Scientist: What is the target, and where is the nanobody predicted to sit?

Colleague: It is a polyketide cyclase from Paracoccus. The site combines a largely hydrophobic patch of strands with loops carrying nonpolar and acidic side chains. All structures and binding changes here are computed predictions, not measurements.

Scientist: The target sequence is: MSPEARLVRDFWQAMNANDWAGVAERYLAHDFTGLWPQSAEIIDGRDQFVAVNGAFPGQGGWQFEVITLLSEGEQVVSDTRVTQLDLQIVARVITFHRIRNGLIAQQTEFWPDPYPVPEWRSGLLATDPQAARF

The starting nanobody, numbered sequentially rather than by an antibody scheme, is: QVQLVETGGGLVQAGGSLRLSCATSGFSISKFDLGWYRQAPGKERELVASISRGGSTDYADSVKGRFTISRDNAKNTISLEMNSLKPDDTAVYYCNILPIPGMVLLNWGQGTQVTVSS

The two are predicted to dock like this:
């Protein structure tokens, strides 16, 4: 596992404490930028990373499990399952991390929604929630 | 299991009042922002009232001054007091959490029908 991949793995593990300030100080560059293309929002710096994560309801109940992690050079892509333990609900985030000088300098995140099989293809494909787990 | 059960709907004359209740189970509402939504036939579900973890409330323009949302964290319930009801308020009413970016809402309950006749 590359140093860049280890950094991102350790970042997600540290997120499980829900200590956003501690995560930001240890893992993010001073000029960190987070990008959320789905809403066109920008997280400008460590303090905004802390503020936006702290604004989520259910603090202390957010769990992060890395499913797949790939790296090439300064770039890491993570596929992470996110669970809110109080509500027993799950999300998935696909994150492109750019590493610089041993810190995460940029993250671009996509938060896809699960959806039911659309009517127009109902019955065309088998479903297997175990094999195609969200 | 997380569940949301809406009650208190019914048939009422225009100008009348109803009080809706949402019983939640499987989680403590104290950590979450909650809302009442409604869906009329052929329309999208819309948020009509919300109440934050800290008790701050907000309302859609169409119901301001007529509807009051409240929460009881100890009983794990949310309520909607509806006054001066209009035929346009006719819908199935649902409770849920407010959207969390990157996550879907909780599974919807069956809702409670409110019908306002003129």
């Amino acid at each position: 596992m590359s140093p860049e991949a280890r950094l991102v793995r350790d970042f997600w593990q540290a997120m499980n404490a829900n200590d956003w300030a501690g995560v930001a100080e240890r893992y993010l560059a001073h000029d960190f930028t987070g990008l959320w293309p789905q809403s066109a929002e920008i997280i400008d710096g460590r303090d905004q990373f802390v503020a936006v994560n702290g604004a989520f309801p259910g603090q202390g109940g957010w769990q992060f499990e890395v499913i797949t992690l790939l790296s090439e050079g300064e770039q890491v892509v993570s596929d992470t399952r996110v669970t809110q333990l109080d509500l027993q609900i799950v999300a998935r985030v696909i994150t492109f991390h750019r590493i610089r000088n041993g810190l995460i300098a940029q993250q671009t995140e996509f938060w896809p929604d699960p959806y039911p099989v659309p009517e127009w293809r109902s019955g065309l494909l088998a479903t297997d929630p175990q094999a195609a787990r969200f | 299991q997380v569940q949301l059960v809406e009650t208190g709907g019914g048939l009422v004359q225009a100008g009348g009042s109803l009080r809706l209740s949402c019983a939640t189970s499987g989680f403590s509402i104290s950590k979450f922002d909650l809302g009442w939504y409604r869906q009329a036939p052929g329309k999208e579900r819309e948020l009509v009232a919300s109440i934050s973890r800290g008790g701050s409330t907000d309302y859609a323009d169409s119901v301001k001054g007529r509807f009051t949302i409240s929460r009881d964290n100890a009983k794990n319930t949310i309520s909607l007091e509806m006054n001066s009801l209009k035929p346009d308020d006719t819908a199935v009413y649902y409770c849920n959490i407010l959207p969390i970016p990157g996550m879907v809402l909780l599974n919807w309950g069956q809702g409670t029908q409110v019908t306002v006749s003129s």

How do they meet?

Colleague: The binder's Phe27, Phe32 and Leu106 gather around target Leu87. Lys31 in CDR1 pairs with target Asp86, and Arg53 in CDR2 hydrogen-bonds to the target backbone. In CDR3, Ile100 and Pro101 cover target Phe56, while Met103 rests on the strands.

Scientist: Call the best design so far the parent. Does the G102E mutant outperform it?

Colleague: Yes, it is predicted to, and becomes the parent. Binder Gly102 only grazes target Ala91, Trp111 and Asp113, and the glutamate merely brushes Asp113. But the pose shifts: binder Ile97 and Pro99 meet target Pro57, and Gly26 hydrogen-bonds to target Gln88, while Lys31 leaves target Gly58 and Gln59. The gain may come from that rearrangement.

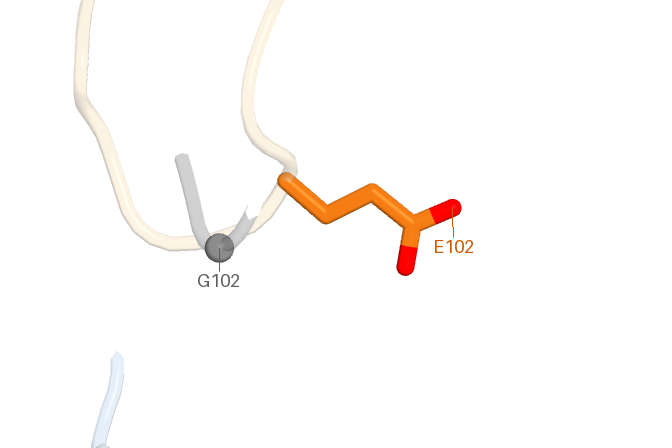
G102E, with the old binder laid onto the new pose, shows the old side chain gray and the new orange; target residues, otherwise blue, are too distant to draw. In every panel, a dashed line is a polar contact in that particular model; the text follows the consensus of the predictions, so the two can differ.

Scientist: Suppose I97V were present. Would this be a poorer binder?

Colleague: Yes, a far poorer one in the prediction. Ile97 in CDR3 touches target Pro57 and Leu87. Valine is a carbon shorter and perhaps cannot span them, but the mutant has no reliable pose to inspect.

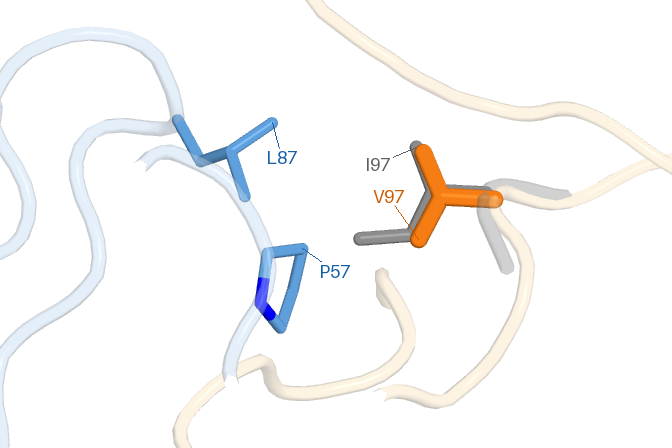
I97V is laid onto the parent's pose beside target Pro57 and Leu87.

Scientist: Does P101Y hurt or help binding?

Colleague: It is predicted to hurt badly. Binder Pro101 lies against target Phe56 and Pro57, and with tyrosine the nanobody cannot be placed confidently. The larger ring may not fit, or CDR3 may need proline's rigidity.

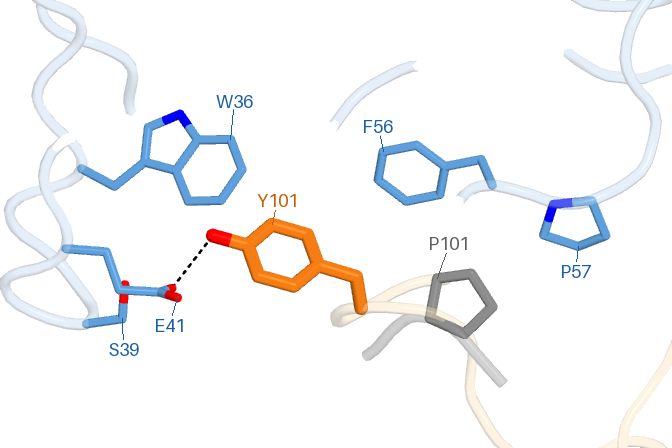
P101Y is shown with target Trp36, Phe56 and Pro57.

Scientist: Should F32W, P99K, E102G and V104R go into affinity maturation together?

Colleague: Yes, they boost predicted binding and make the new parent. Trp32 keeps phenylalanine's contacts with target Pro57, Gly58 and Leu87, exchanging Asp86 for Gln84. Lys99 trades proline's contact with target Pro57 for a salt bridge to Asp113, which also takes a backbone hydrogen bond from the binder's restored Gly102. Arg104 only skims target Ile89, Val90 and Pro114, whereas valine leans on Ile89.

The pose shifts too. Binder Lys31 regains target Gly58 and Arg53 bonds to target Ala55, while the binder's Gly26, Ile97 and Pro101 lose target Gln88, Pro57 and Phe56, respectively. Offering an aspartate a positive partner while removing a nearby negative charge makes sense, but no single substitution can take the credit.

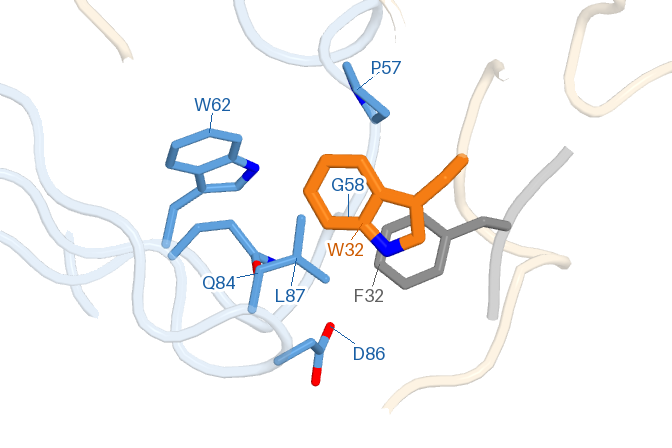
F32W is shown with target Pro57, Gly58, Gln84 and Leu87.

Scientist: Does the G102M mutant outperform this parent?

Colleague: No, it is predicted to underperform by a wide margin. Methionine reaches target Trp36 and Trp111, but the backbone hydrogen bond to Asp113 disappears. Since glutamate is favored earlier, any need for glycine probably belongs to the present loop arrangement.

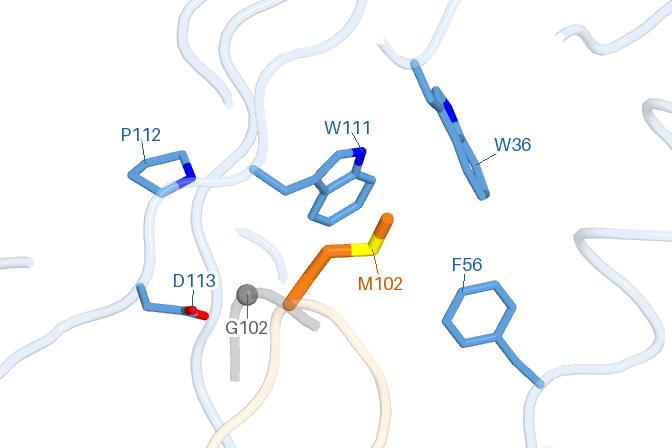
G102M is shown with target Trp36, Trp111 and Asp113.

Scientist: Suppose F27M, K99Y, I100F and G102D were present. Would binding be poorer?

Colleague: Yes, predicted binding is much poorer. In the parent, Phe27 touches target Leu87, Ile100 covers target Phe56, Pro57 and Trp62, and Lys99 and Gly102 hold target Asp113. Removing the lysine and adding an acid could repel Asp113, but the mutant's placement is uncertain and the blame cannot be divided.

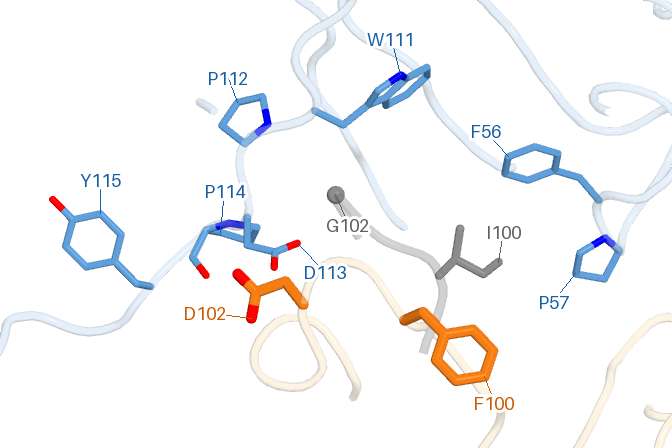
G102D and I100F are laid onto the parent's pose near target Phe56, Pro57 and Asp113.

Scientist: Tell me whether combining W32F, I97Y, G102D and L106I hurts or helps.

Colleague: It hurts predicted binding severely, leaving no trustworthy pose. The parent's Trp32, Ile97 and Leu106 all touch target Leu87, and Gly102 bonds to target Asp113, so both anchors may be disturbed at once.

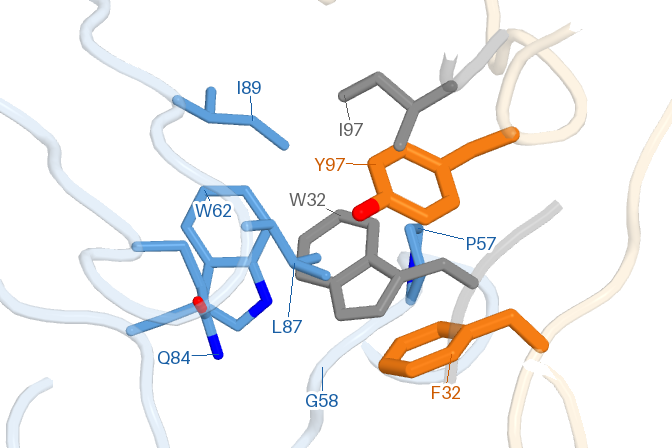
W32F and I97Y are shown with target Pro57, Gln84, Leu87 and Ile89.

Scientist: Should K31N be carried forward?

Colleague: No, it is expected to undermine binding. Asparagine keeps the backbone hydrogen bond with target Gly58 but loses lysine's packing there and its salt bridge to target Asp86. Length and positive charge both seem useful.

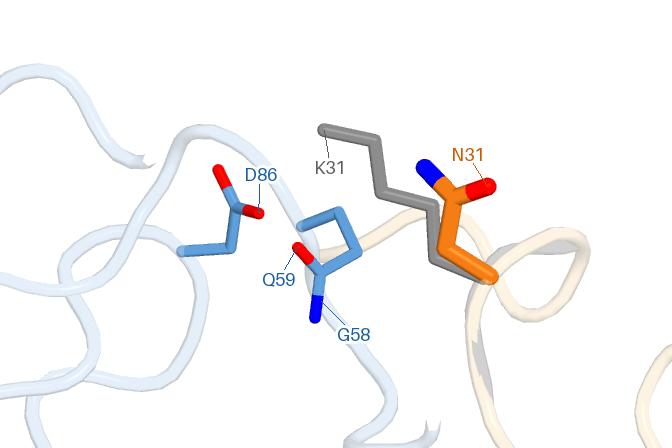
K31N is shown with target Gly58, Gln59 and Asp86.

Scientist: Does the W32Y mutant bind better than the parent?

Colleague: No, it is modelled as far worse. Tyrosine keeps tryptophan's partners and even adds hydrogen bonds to target Gln84 and Asp86, but binder Ile97 loses target Leu87. Those bonds may not repay the cost of burying a hydroxyl and loosening the hydrophobic cluster.

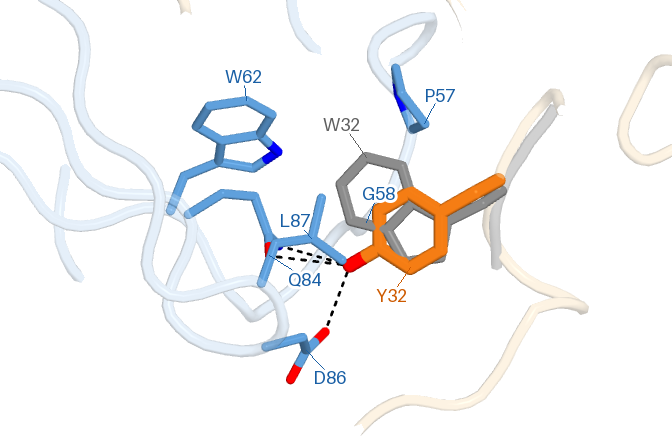
W32Y is shown with target Pro57, Gln84, Asp86 and Leu87.

Scientist: With K99R, would the nanobody be a poorer binder?

Colleague: Yes, a poorer one by prediction. Lysine and arginine both form the salt bridge to target Asp113, so the contacts don't explain the difference.

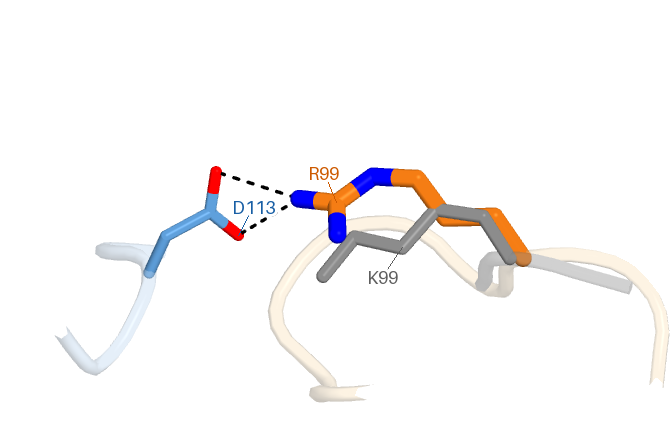
K99R is shown with target Asp113.

Scientist: Does I97K hurt or help?

Colleague: It greatly hurts computed binding. Lysine gives up target Leu87 and hardly reaches Gln88 and Ile89. Binder Phe27 also loses Leu87, and Lys31 loses its salt bridge. New contacts from the binder's Trp32, Met103 and Arg104 don't compensate, suggesting that a charge suits this nonpolar spot poorly.

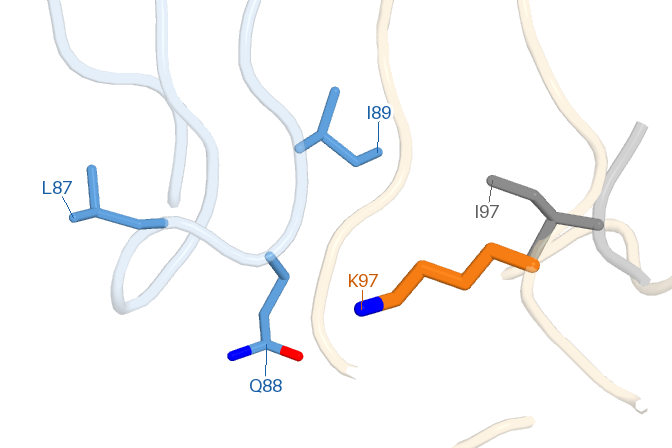
I97K is shown with target Leu87, Gln88 and Ile89.

Scientist: Should I97Y alone go into affinity maturation?

Colleague: No, predicted binding drops sharply. Tyrosine keeps target Leu87 and adds Ile89, which binder Trp32 now touches too, but binder Leu106 loses Leu87. The ring may crowd its neighbors. Taken with valine and lysine, this suggests that isoleucine's shape matters as well as its hydrophobicity.

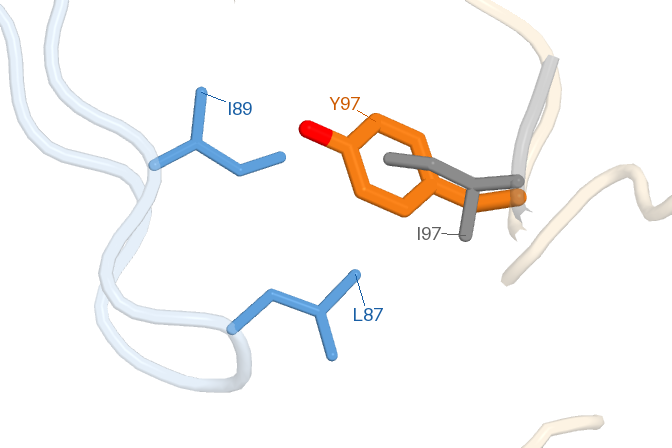
I97Y is shown with target Leu87 and Ile89.

Scientist: Does the M103F mutant outperform the parent?

Colleague: Yes, it does in the prediction, and becomes the new parent. Phenylalanine retains methionine's contacts with target Trp62, Ile89, Val90 and Ala91, and adds Val82 and Trp111. A broad, rigid ring probably fills this hydrophobic patch better than a flexible chain.

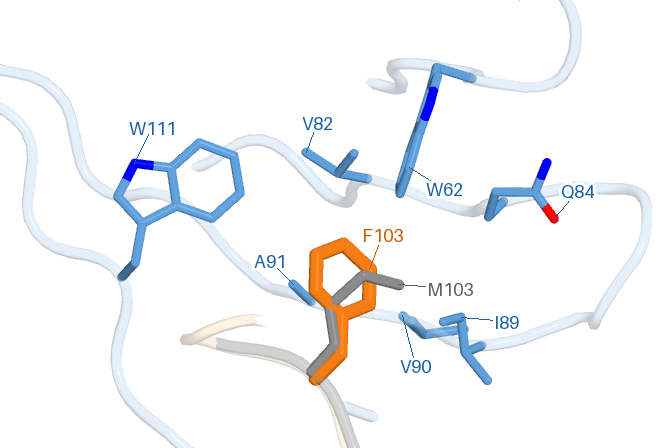
M103F is shown with target Trp62, Val82, Ile89 and Trp111.

Scientist: Suppose I97L, I100L, P101G and G102D were present. Would binding suffer?

Colleague: Yes, it is predicted to suffer heavily, and no dependable pose emerges. The parent's Ile97 touches target Leu87, Ile100 covers target Phe56 and Pro57, and Pro101 skims target Trp111 and Asp113. Altered branching, a looser loop or an acid replacing Gly102 beside target Asp113 could each contribute.

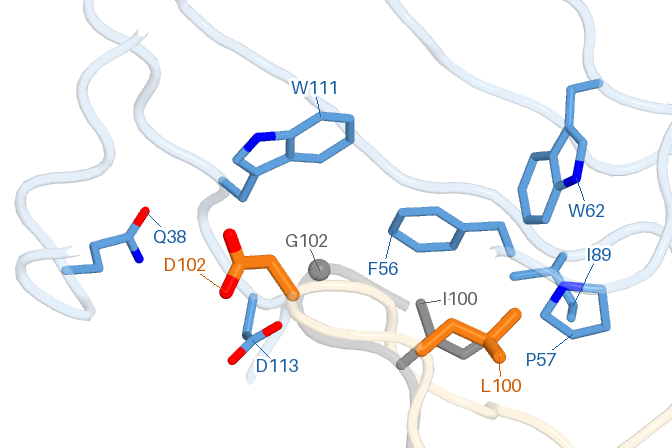
G102D and I100L are shown with target Phe56, Pro57, Trp111 and Asp113.

Scientist: Say whether L106N hurts or helps.

Colleague: Neither: predicted binding is about the same, and the parent keeps leucine. Asparagine exchanges contact with target Leu87 for contact with Ile89 and a hydrogen bond to the Gln88 backbone, apparently an even trade.

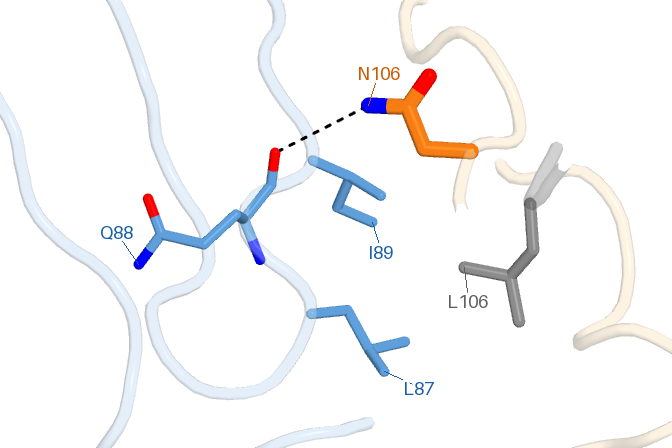
L106N is shown with target Leu87, Gln88 and Ile89.

Scientist: Should R53I be carried forward?

Colleague: No, it is expected to weaken binding greatly. Isoleucine still touches target Pro57, but its side chain cannot replace arginine's hydrogen bonds to the backbone of target Ala55 and Phe56, which likely explains the loss.

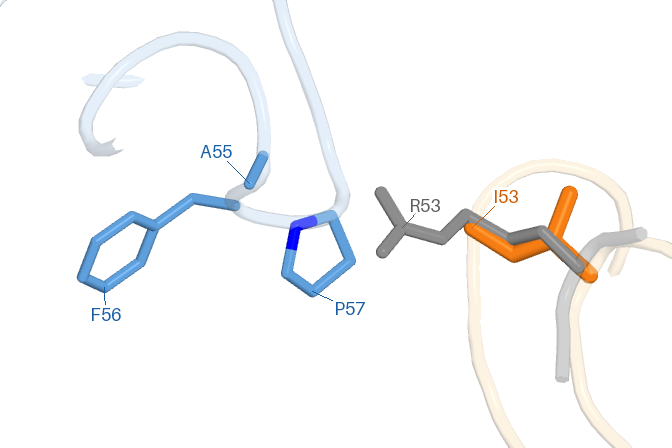
R53I is shown with target Ala55, Phe56 and Pro57.

Scientist: Which design is best overall?

Colleague: The one carrying F32W, P99K, M103F and V104R, with position 102 back at glycine. It is predicted to bind far better than the start, with a confidently modelled interface. Its sequence is: QVQLVETGGGLVQAGGSLRLSCATSGFSISKWDLGWYRQAPGKERELVASISRGGSTDYADSVKGRFTISRDNAKNTISLEMNSLKPDDTAVYYCNILKIPGFRLLNWGQGTQVTVSS

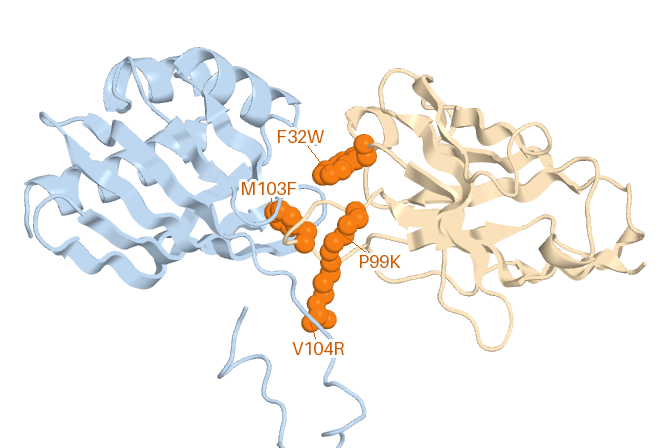
The final complex shows the target pale blue and the binder pale orange, with side chains that differ from the start as orange spheres.

Scientist: So what does this target want from a binder?

Colleague: The predictions favor closely fitted hydrophobic groups: binder Phe103 on the strand patch, and Trp32 and Ile97 against target Leu87. The binder's Phe27 and Ile100 add nonpolar contacts, though neither is varied alone. Around these, the favored polar partners are Lys31 for target Asp86, Arg53 for the target backbone at Ala55 and Phe56, and Lys99 with the Gly102 backbone for target Asp113. Binder position 106 accepts leucine or asparagine.

On the binder, the predictions argue against shrinking, enlarging or charging Ile97, placing tyrosine at 32 or 101, putting methionine at 102, or removing the basic side chains at 31 and 53. Even arginine for Lys99 is disfavored. Added contacts appear most useful when the existing anchors survive.